# Substitutions in a nanobody designed against FliS

The target is the flagellar secretion chaperone FliS from Nitrospinota.

Target sequence: MVPNNYYNEYRRNQISTSSQGKLILMMYDGAIQFAGMAAKALDADDLPKKGKYIQKTHDIINELSCSLDVKKGGEVAVKLENLYQFILNQLILANIKSDRKALDSTIRILVVLREAWETIINKTAHSAGSPASQPGAPAPQSITAKC

Starting nanobody, numbered sequentially along the chain: DVQLVESGGGLVQAGGSLRLSCAASGFTFSRYIMYWGRQAPGKGREWVSGISPRGGFRAYASSVKGRFTISRDNAKNTLYLQMNNLKPEDTALYYCVKYDLLALLLGLSSSEYDYWGQGTQVTVSS

Predicted starting complex, target first:
């Protein structure tokens, strides 16, 4: 059973050295871990523990969904929000119907999303090249002028 | 419209403590990832700590983990940084930052989408 040890070691190294993307990766890692704990609890017929970890997973996905401003992000942001909504619905079904397949599907999707985010974070860190921003300057007026 | 006003900085001896505050307005505070950044004299900006919109997840730079605690009060639109066991290397201008998850998703520079306050100075004497 090699994948869990490799994943935890890789995640630990990435989080300890990454900058602005660190929190996002930690949220995905937490969601995957809690969903896995829910799956183990379901296999053991421990319904209270299953419900607890499904709720923790649901809370994390809800925070990620809440953080996404789809009005600014166009089609990519809409697709990502739709995936979060699908996961939230699967977690409800996993809890109400004790549906192990819904939980497995959730875990697989979260792993794919985590890998995609890690790729984006690493690419942004390398490609930024760091034009030194002026310290303390607020962002310019980033939205269109007041209509 | 977005305003982030940091306070609570000052001069403190090594080993001491400070609590930074950031009053936020002009956006729905409870829907945004927030973080603290800092800039030491002659150095670039450094990410210090971040917190999820509802406070369920917190992350820290390795240099401050175990000494600093980030928190938020969404009812008061306020972000906090409790800094304990301060060291001279913690001397910096500390910034409250509104994080833009969408900018990261699109591969855009954080300076283009993140909003930074003016900062509060923390000076730790040896």

All structures and binding effects described here are inferred by computation rather than measured.

## 1. S111H

The verdict on the S111H variant is predicted binding equivalent to that of the starting design, which remains the reference. Binder position 111 lies in CDR3, and neither serine nor histidine makes a lasting contact with the target there, although the pose shifts.

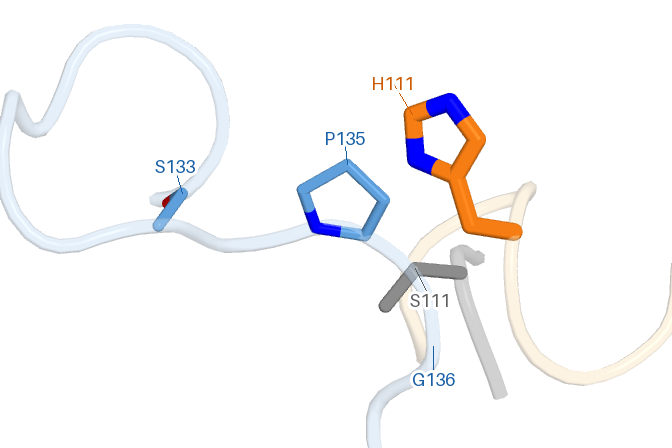
S111H is shown with the old side chain in gray, the new one in orange and target residues S133, P135 and G136 in blue. These views use one predicted model apiece and draw its polar contacts as dashes; some don't hold up in repeat predictions, and the text doesn't count them.

## 2. S111N

The expectation for S111N is that it leaves binding essentially unchanged, and the reference stands. The pose moves again, but the asparagine amide finds no steady partner on FliS, suggesting that this position contributes little to recognition.

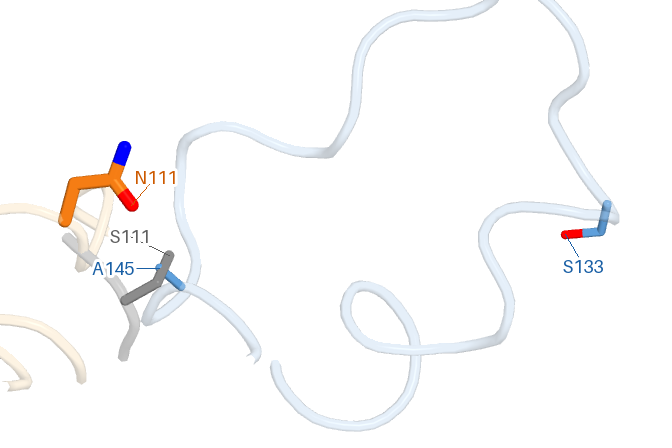
S111N is shown with target residues S133 and A145.

## 3. I33L

Introducing I33L increases the predicted affinity, and this variant becomes the reference. In CDR1, isoleucine rests against target L23, whereas leucine reaches both L23 and I24. Moving the side-chain branch away from the backbone plausibly improves the fit to this hydrophobic helical surface. As the pose adjusts, binder P53 gains contact with target C66, while binder Y35 loses its hydrogen bond to target Q20.

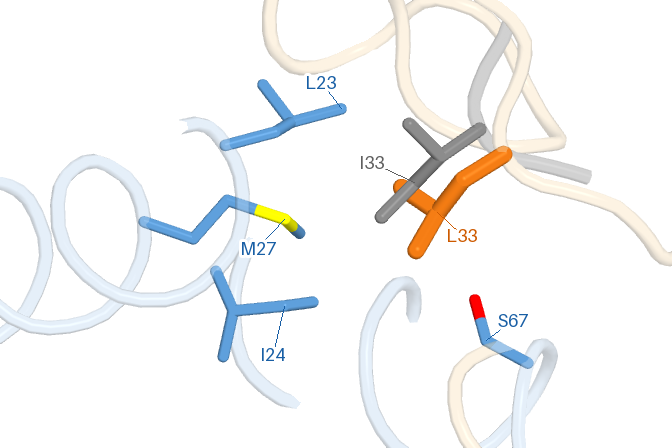
I33L is shown with target residues L23, I24, M27 and S67.

## 4. F57I

In the modelled complex, the F57I variant binds far less favorably than the reference and is discarded. Binder F57, in CDR2, covers a nonpolar patch formed by target L23, M26, M27 and I60. With isoleucine, the nanobody cannot be placed reliably on FliS. Hydrophobicity alone therefore seems insufficient, and the breadth of the aromatic ring probably matters.

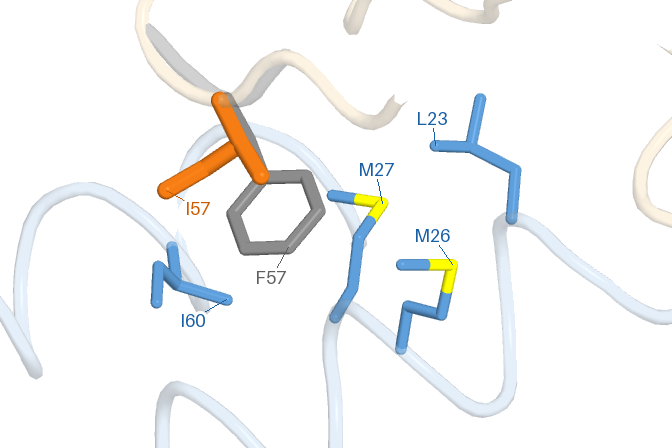
F57I is laid onto the reference pose, with target residues L23, M26, M27 and I60.

## 5. L33S

L33S gives a large loss of predicted affinity, so leucine stays. The reference leucine lies against target L23 and I24, while the serine variant has no dependable binding geometry. A short, polar side chain is presumably unable to cover the nonpolar surface that leucine, and to a lesser extent isoleucine, occupies.

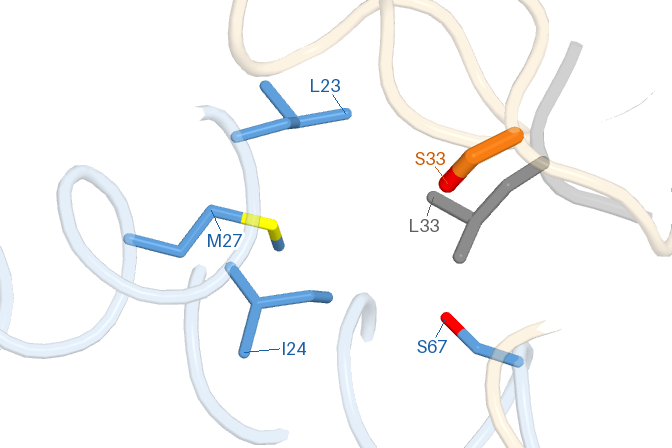
L33S is shown with target residues L23, I24, M27 and S67.

## 6. R31S

The R31S variant is predicted to bind less tightly than the reference and is not retained. Binder R31, in CDR1, hydrogen bonds to the backbone of target C66 and L68, where a helix gives way to a loop. Serine only grazes target C66 and S67, and in the altered pose binder P53 loses its contact with C66. Arginine's long reach and hydrogen-bond donors probably suit the backbone carbonyls typically exposed at a helix end.

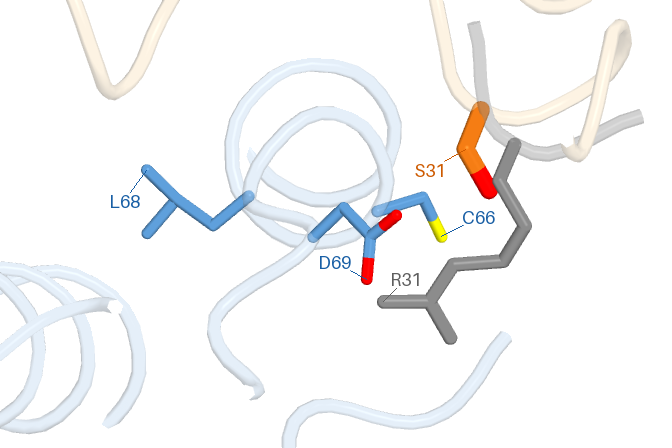
R31S is shown with target residues C66, L68 and D69.

## 7. G56P and L101F

For the variant combining G56P and L101F, the computed verdict is impaired binding, and neither is kept. In the reference, the backbone of G56 in CDR2 hydrogen bonds to target E63, and L101 in CDR3 sits against target I24, S67, L68 and W117. The variant yields no trustworthy pose. Proline restricts the backbone and lacks an amide hydrogen, while phenylalanine may crowd the leucine site, so either could be responsible.

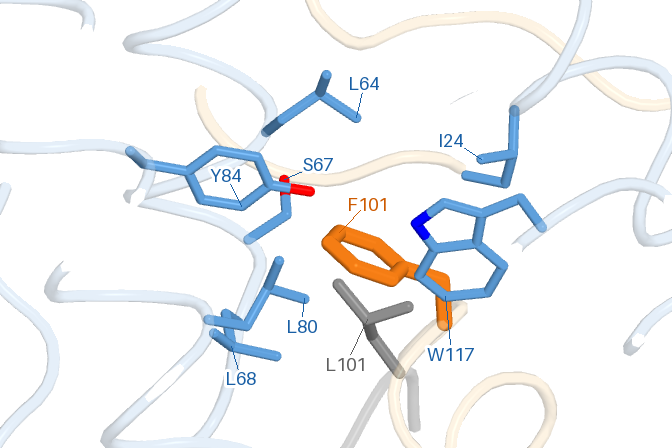
L101F is shown with target residues including I24, S67, L68 and W117.

## 8. S110D

S110D is expected to leave binding about the same, so the reference is unchanged. Binder S110, in CDR3, hydrogen bonds to target Q20, whereas aspartate has no persistent target contact in the shifted pose. This bond appears dispensable, perhaps because water can replace it at little cost.

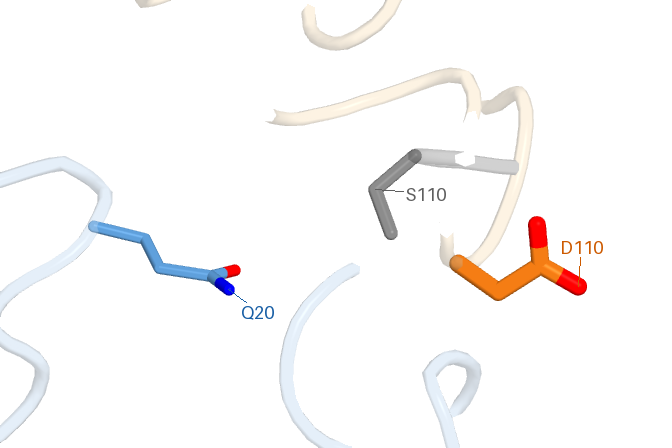
S110D is shown with target residue Q20.

## 9. P53T and L104S

Introducing P53T together with L104S decreases the predicted affinity, and the pair is dropped. Binder P53, in CDR2, contacts target E63, C66 and S67, while L104 in CDR3 leans on target W117 and I121. The variant's placement is too uncertain to assign new contacts. Threonine may loosen the CDR2 turn and serine removes hydrophobic bulk, but their effects cannot be separated.

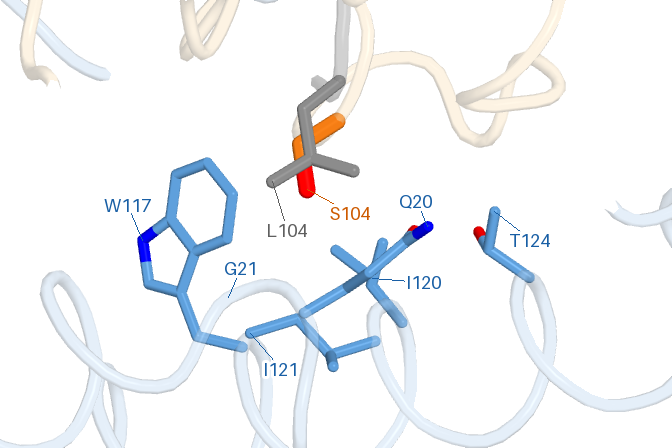
L104S is shown with target residues including W117, I120, I121 and T124.

## 10. G56F and F57I

In the modelled complex, the variant carrying G56F and F57I binds less favorably than the reference and is set aside. Binder position 56 exchanges its backbone hydrogen bond to target E63 for packing against target D59. Binder I57 still meets target L23, M26 and M27 but no longer reaches I60.

The pose also changes. Binder R31 and W47 gain contacts with target C147 and Q20, respectively, but R31 loses its hydrogen bond to target L68, and binder S52 and P53 lose their respective packing against target E63 and C66. The penalty is smaller than for F57I alone, so the ring at position 56 may partly compensate.

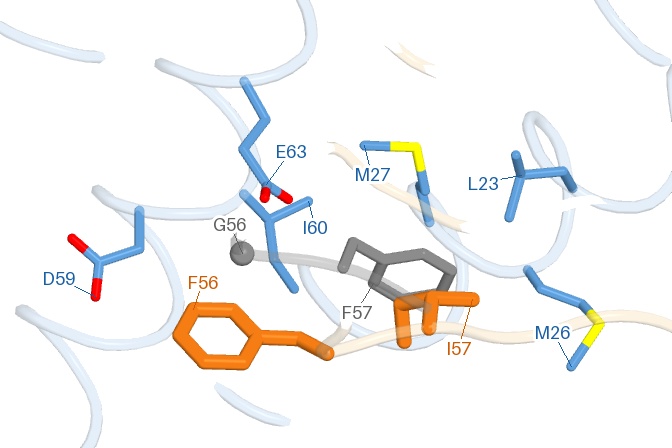
G56F and F57I are shown with target residues L23, M26, M27, D59, I60 and E63.

## 11. L102T

L102T gives a large gain in predicted affinity and joins I33L in the new reference. Leucine at this CDR3 position lies against target D69, K72 and G73. Threonine keeps the contacts with D69 and K72, gives up G73 and adds a hydrogen bond to the D69 backbone. With the accompanying shift in pose, binder D100 forms a salt bridge with target K72. A small hydroxyl-bearing residue probably suits this charged stretch better than leucine and may leave room for the ion pair to form.

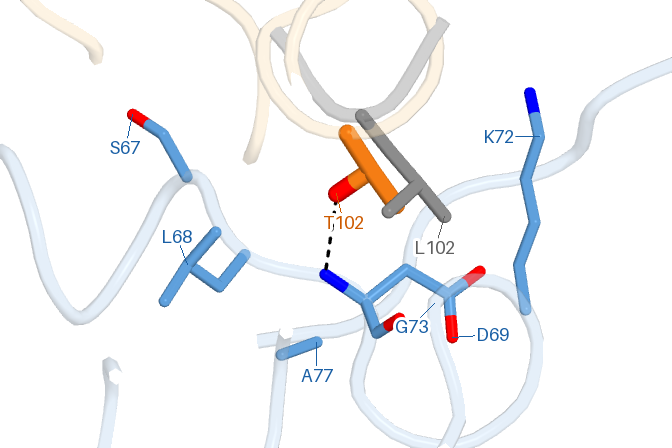
L102T is shown with target residues including D69, K72 and G73.

## 12. Y99F and L106V

The variant with Y99F and L106V is predicted to bind more tightly than the reference, and both CDR3 substitutions are carried forward. Binder Y99 hydrogen bonds to the backbone of target Q20 and contacts Q20, G21 and I24. Phenylalanine, lacking the hydroxyl, keeps only the packing against Q20 and I24. At binder position 106, leucine touches target K72 and G73, and valine only G73. The pose moves, and binder L104 parts from target I121.

These lost contacts do not explain the improvement. Smaller side chains might let the loop settle more comfortably, but neither substitution can be credited alone.

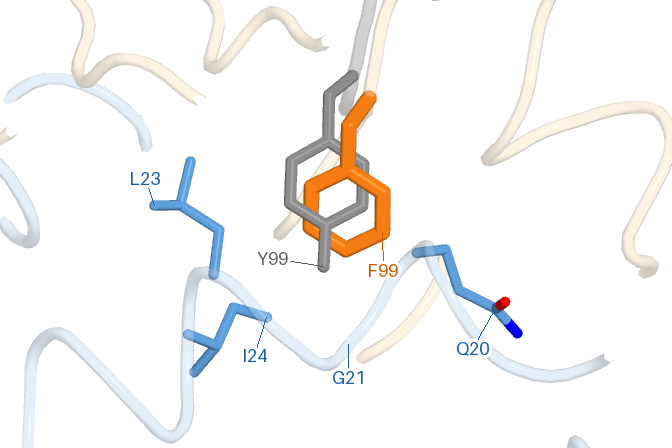
Y99F is shown with target residues Q20, G21, L23 and I24.

## 13. L101V

The verdict on L101V is equivalent predicted binding, so the reference keeps leucine. Binder L101 now contacts target I24 and W117. Valine preserves both contacts and adds target S67, which binder L33 releases as the pose adjusts. The site seems to accept a smaller aliphatic residue, with the changes at S67 possibly cancelling.

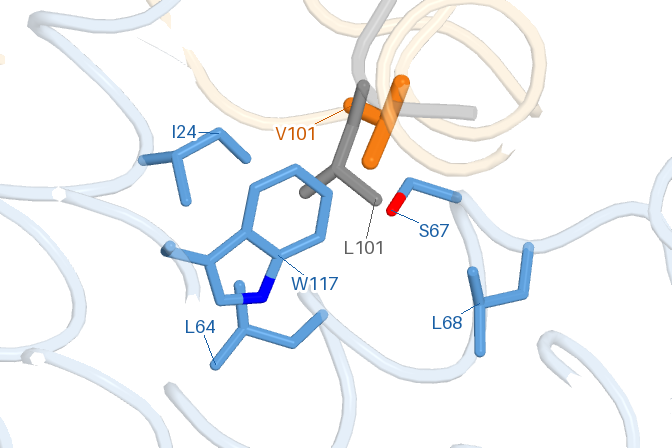
L101V is shown with target residues I24, L64, S67, L68 and W117.

## 14. G50D and R54E

Together, G50D and R54E are expected to weaken binding greatly, and both CDR2 substitutions are rejected. Binder G50 just brushes target L23, while R54 lies along target E63 and C66 and bonds to E63 through its own backbone. No credible pose emerges for the variant. Aspartate could force a charge against nonpolar L23, and glutamate could repel E63, although the share of each is unknown.

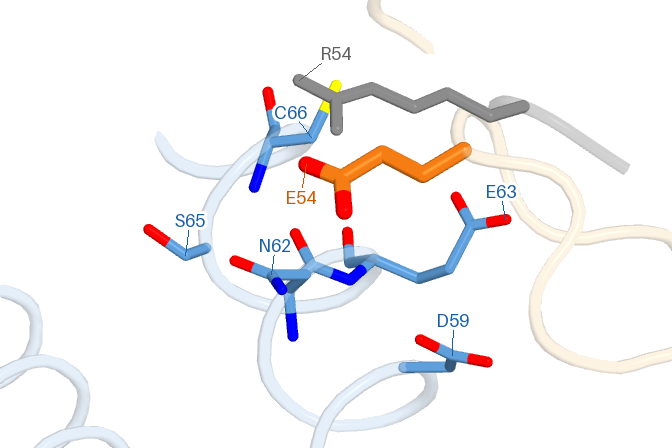
R54E is laid onto the reference pose, with target residues D59, N62, E63, S65 and C66.

## 15. S52Y

Introducing S52Y sharply decreases the predicted affinity, and serine is retained. Binder S52, in CDR2, both touches and hydrogen bonds to target E63. Tyrosine contacts E63 and target M27 but forfeits the bond. In the displaced pose, binder Y35 hydrogen bonds to target Q20 and framework W47 meets target L23, yet binder L33 and P53 lose target S67, and binder F57 loses L23. The bulky ring apparently disturbs a fit that the new contacts cannot replace.

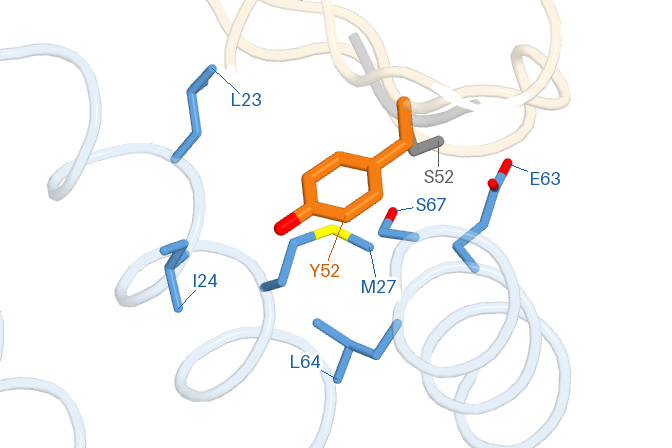
S52Y is shown with target residues including L23, M27, E63 and S67.

## 16. F57R and L108I

In the modelled complex, the variant combining F57R and L108I binds far less favorably than the reference and is not adopted. Like phenylalanine, arginine reaches target M27 and I60, and it adds a hydrogen bond to the backbone of target M26, but packing against L23 and M26 disappears. As the pose shifts, binder L33, W47 and S52 lose packing against target S67, M26 and E63, respectively. Position 108 in CDR3 only skims target K72 with either residue. Placing a charge on the hydrophobic patch is thus the likelier cause, though F57R is not tested alone.

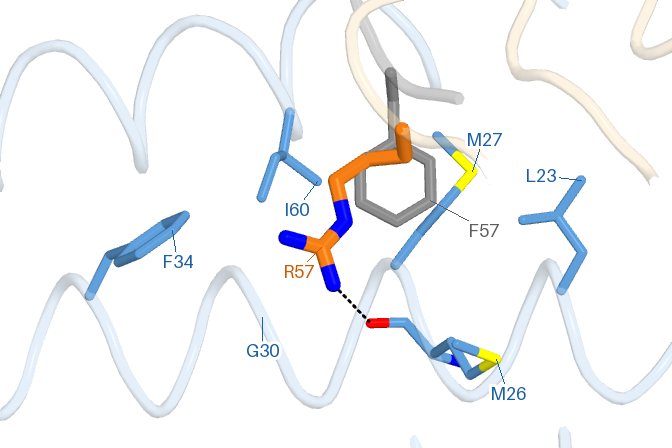
F57R is shown with target residues including L23, M26, M27 and I60.

## 17. L104F

The L104F variant is predicted to bind about as well as the reference, which stays in place. Binder L104 contacts target W117, I120 and T124, whereas phenylalanine contacts I24, W117, I121 and T124. The pose readjusts, separating binder L33 from target S67 and binder W47 from target K22 and M26. The ring appears to fit, but these losses may offset any local benefit.

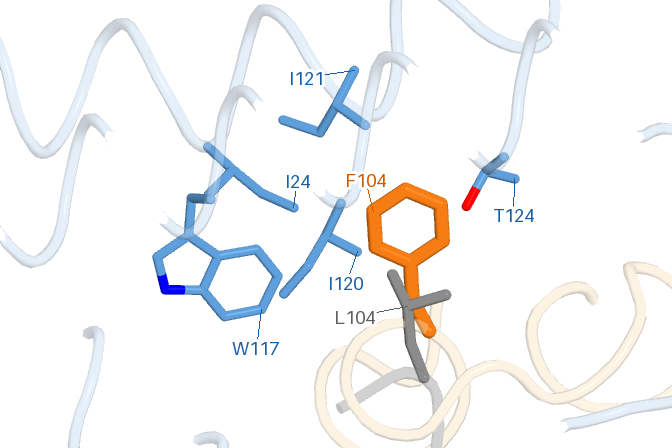
L104F is shown with target residues I24, W117, I120, I121 and T124.

## The resulting design and the preferences of FliS

The best design carries I33L, Y99F, L102T and L106V. Its interface is modelled with confidence, and it is predicted to bind far better than the starting nanobody.

Final sequence: DVQLVESGGGLVQAGGSLRLSCAASGFTFSRYLMYWGRQAPGKGREWVSGISPRGGFRAYASSVKGRFTISRDNAKNTLYLQMNNLKPEDTALYYCVKFDLTALLVGLSSSEYDYWGQGTQVTVSS

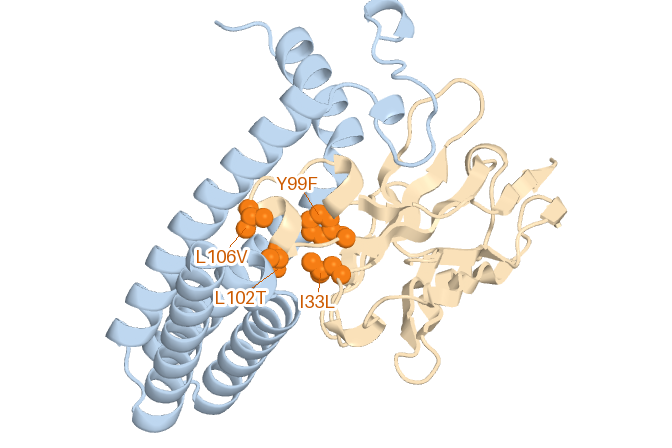
The final complex is shown with the target in pale blue, the binder in pale orange and the side chains that differ from the start as orange spheres.

The predictions favor well-fitted hydrophobic residues against the FliS helices. Binder position 57 calls for phenylalanine across target L23, M26, M27 and I60, and position 33 for leucine beside target L23. In CDR3, L101, L104 and L105 gather around target W117, with valine tolerated at 101 and phenylalanine at 104. Binder F99, against target Q20 and I24, and V106, against target G73, are supported only as a pair.

They also favor specific polar partners. A small serine at binder position 52 and the backbone of R54, G55 and G56 hydrogen bond to target E63, while binder R31 reaches the backbone of target C66 and L68. Threonine at binder position 102, the most beneficial single substitution, bonds to the backbone of target D69 and is accompanied by a salt bridge from binder D100 to target K72.

The predictions disfavor a small polar residue at binder position 31 or 33, bulk at 52 and loss of the ring at 57. Paired substitutions argue, less conclusively, against acidic residues at 50 and 54, proline at 56 with phenylalanine at 101, and threonine at 53 with serine at 104. The substitutions tried at 110 and 111 make little predicted difference.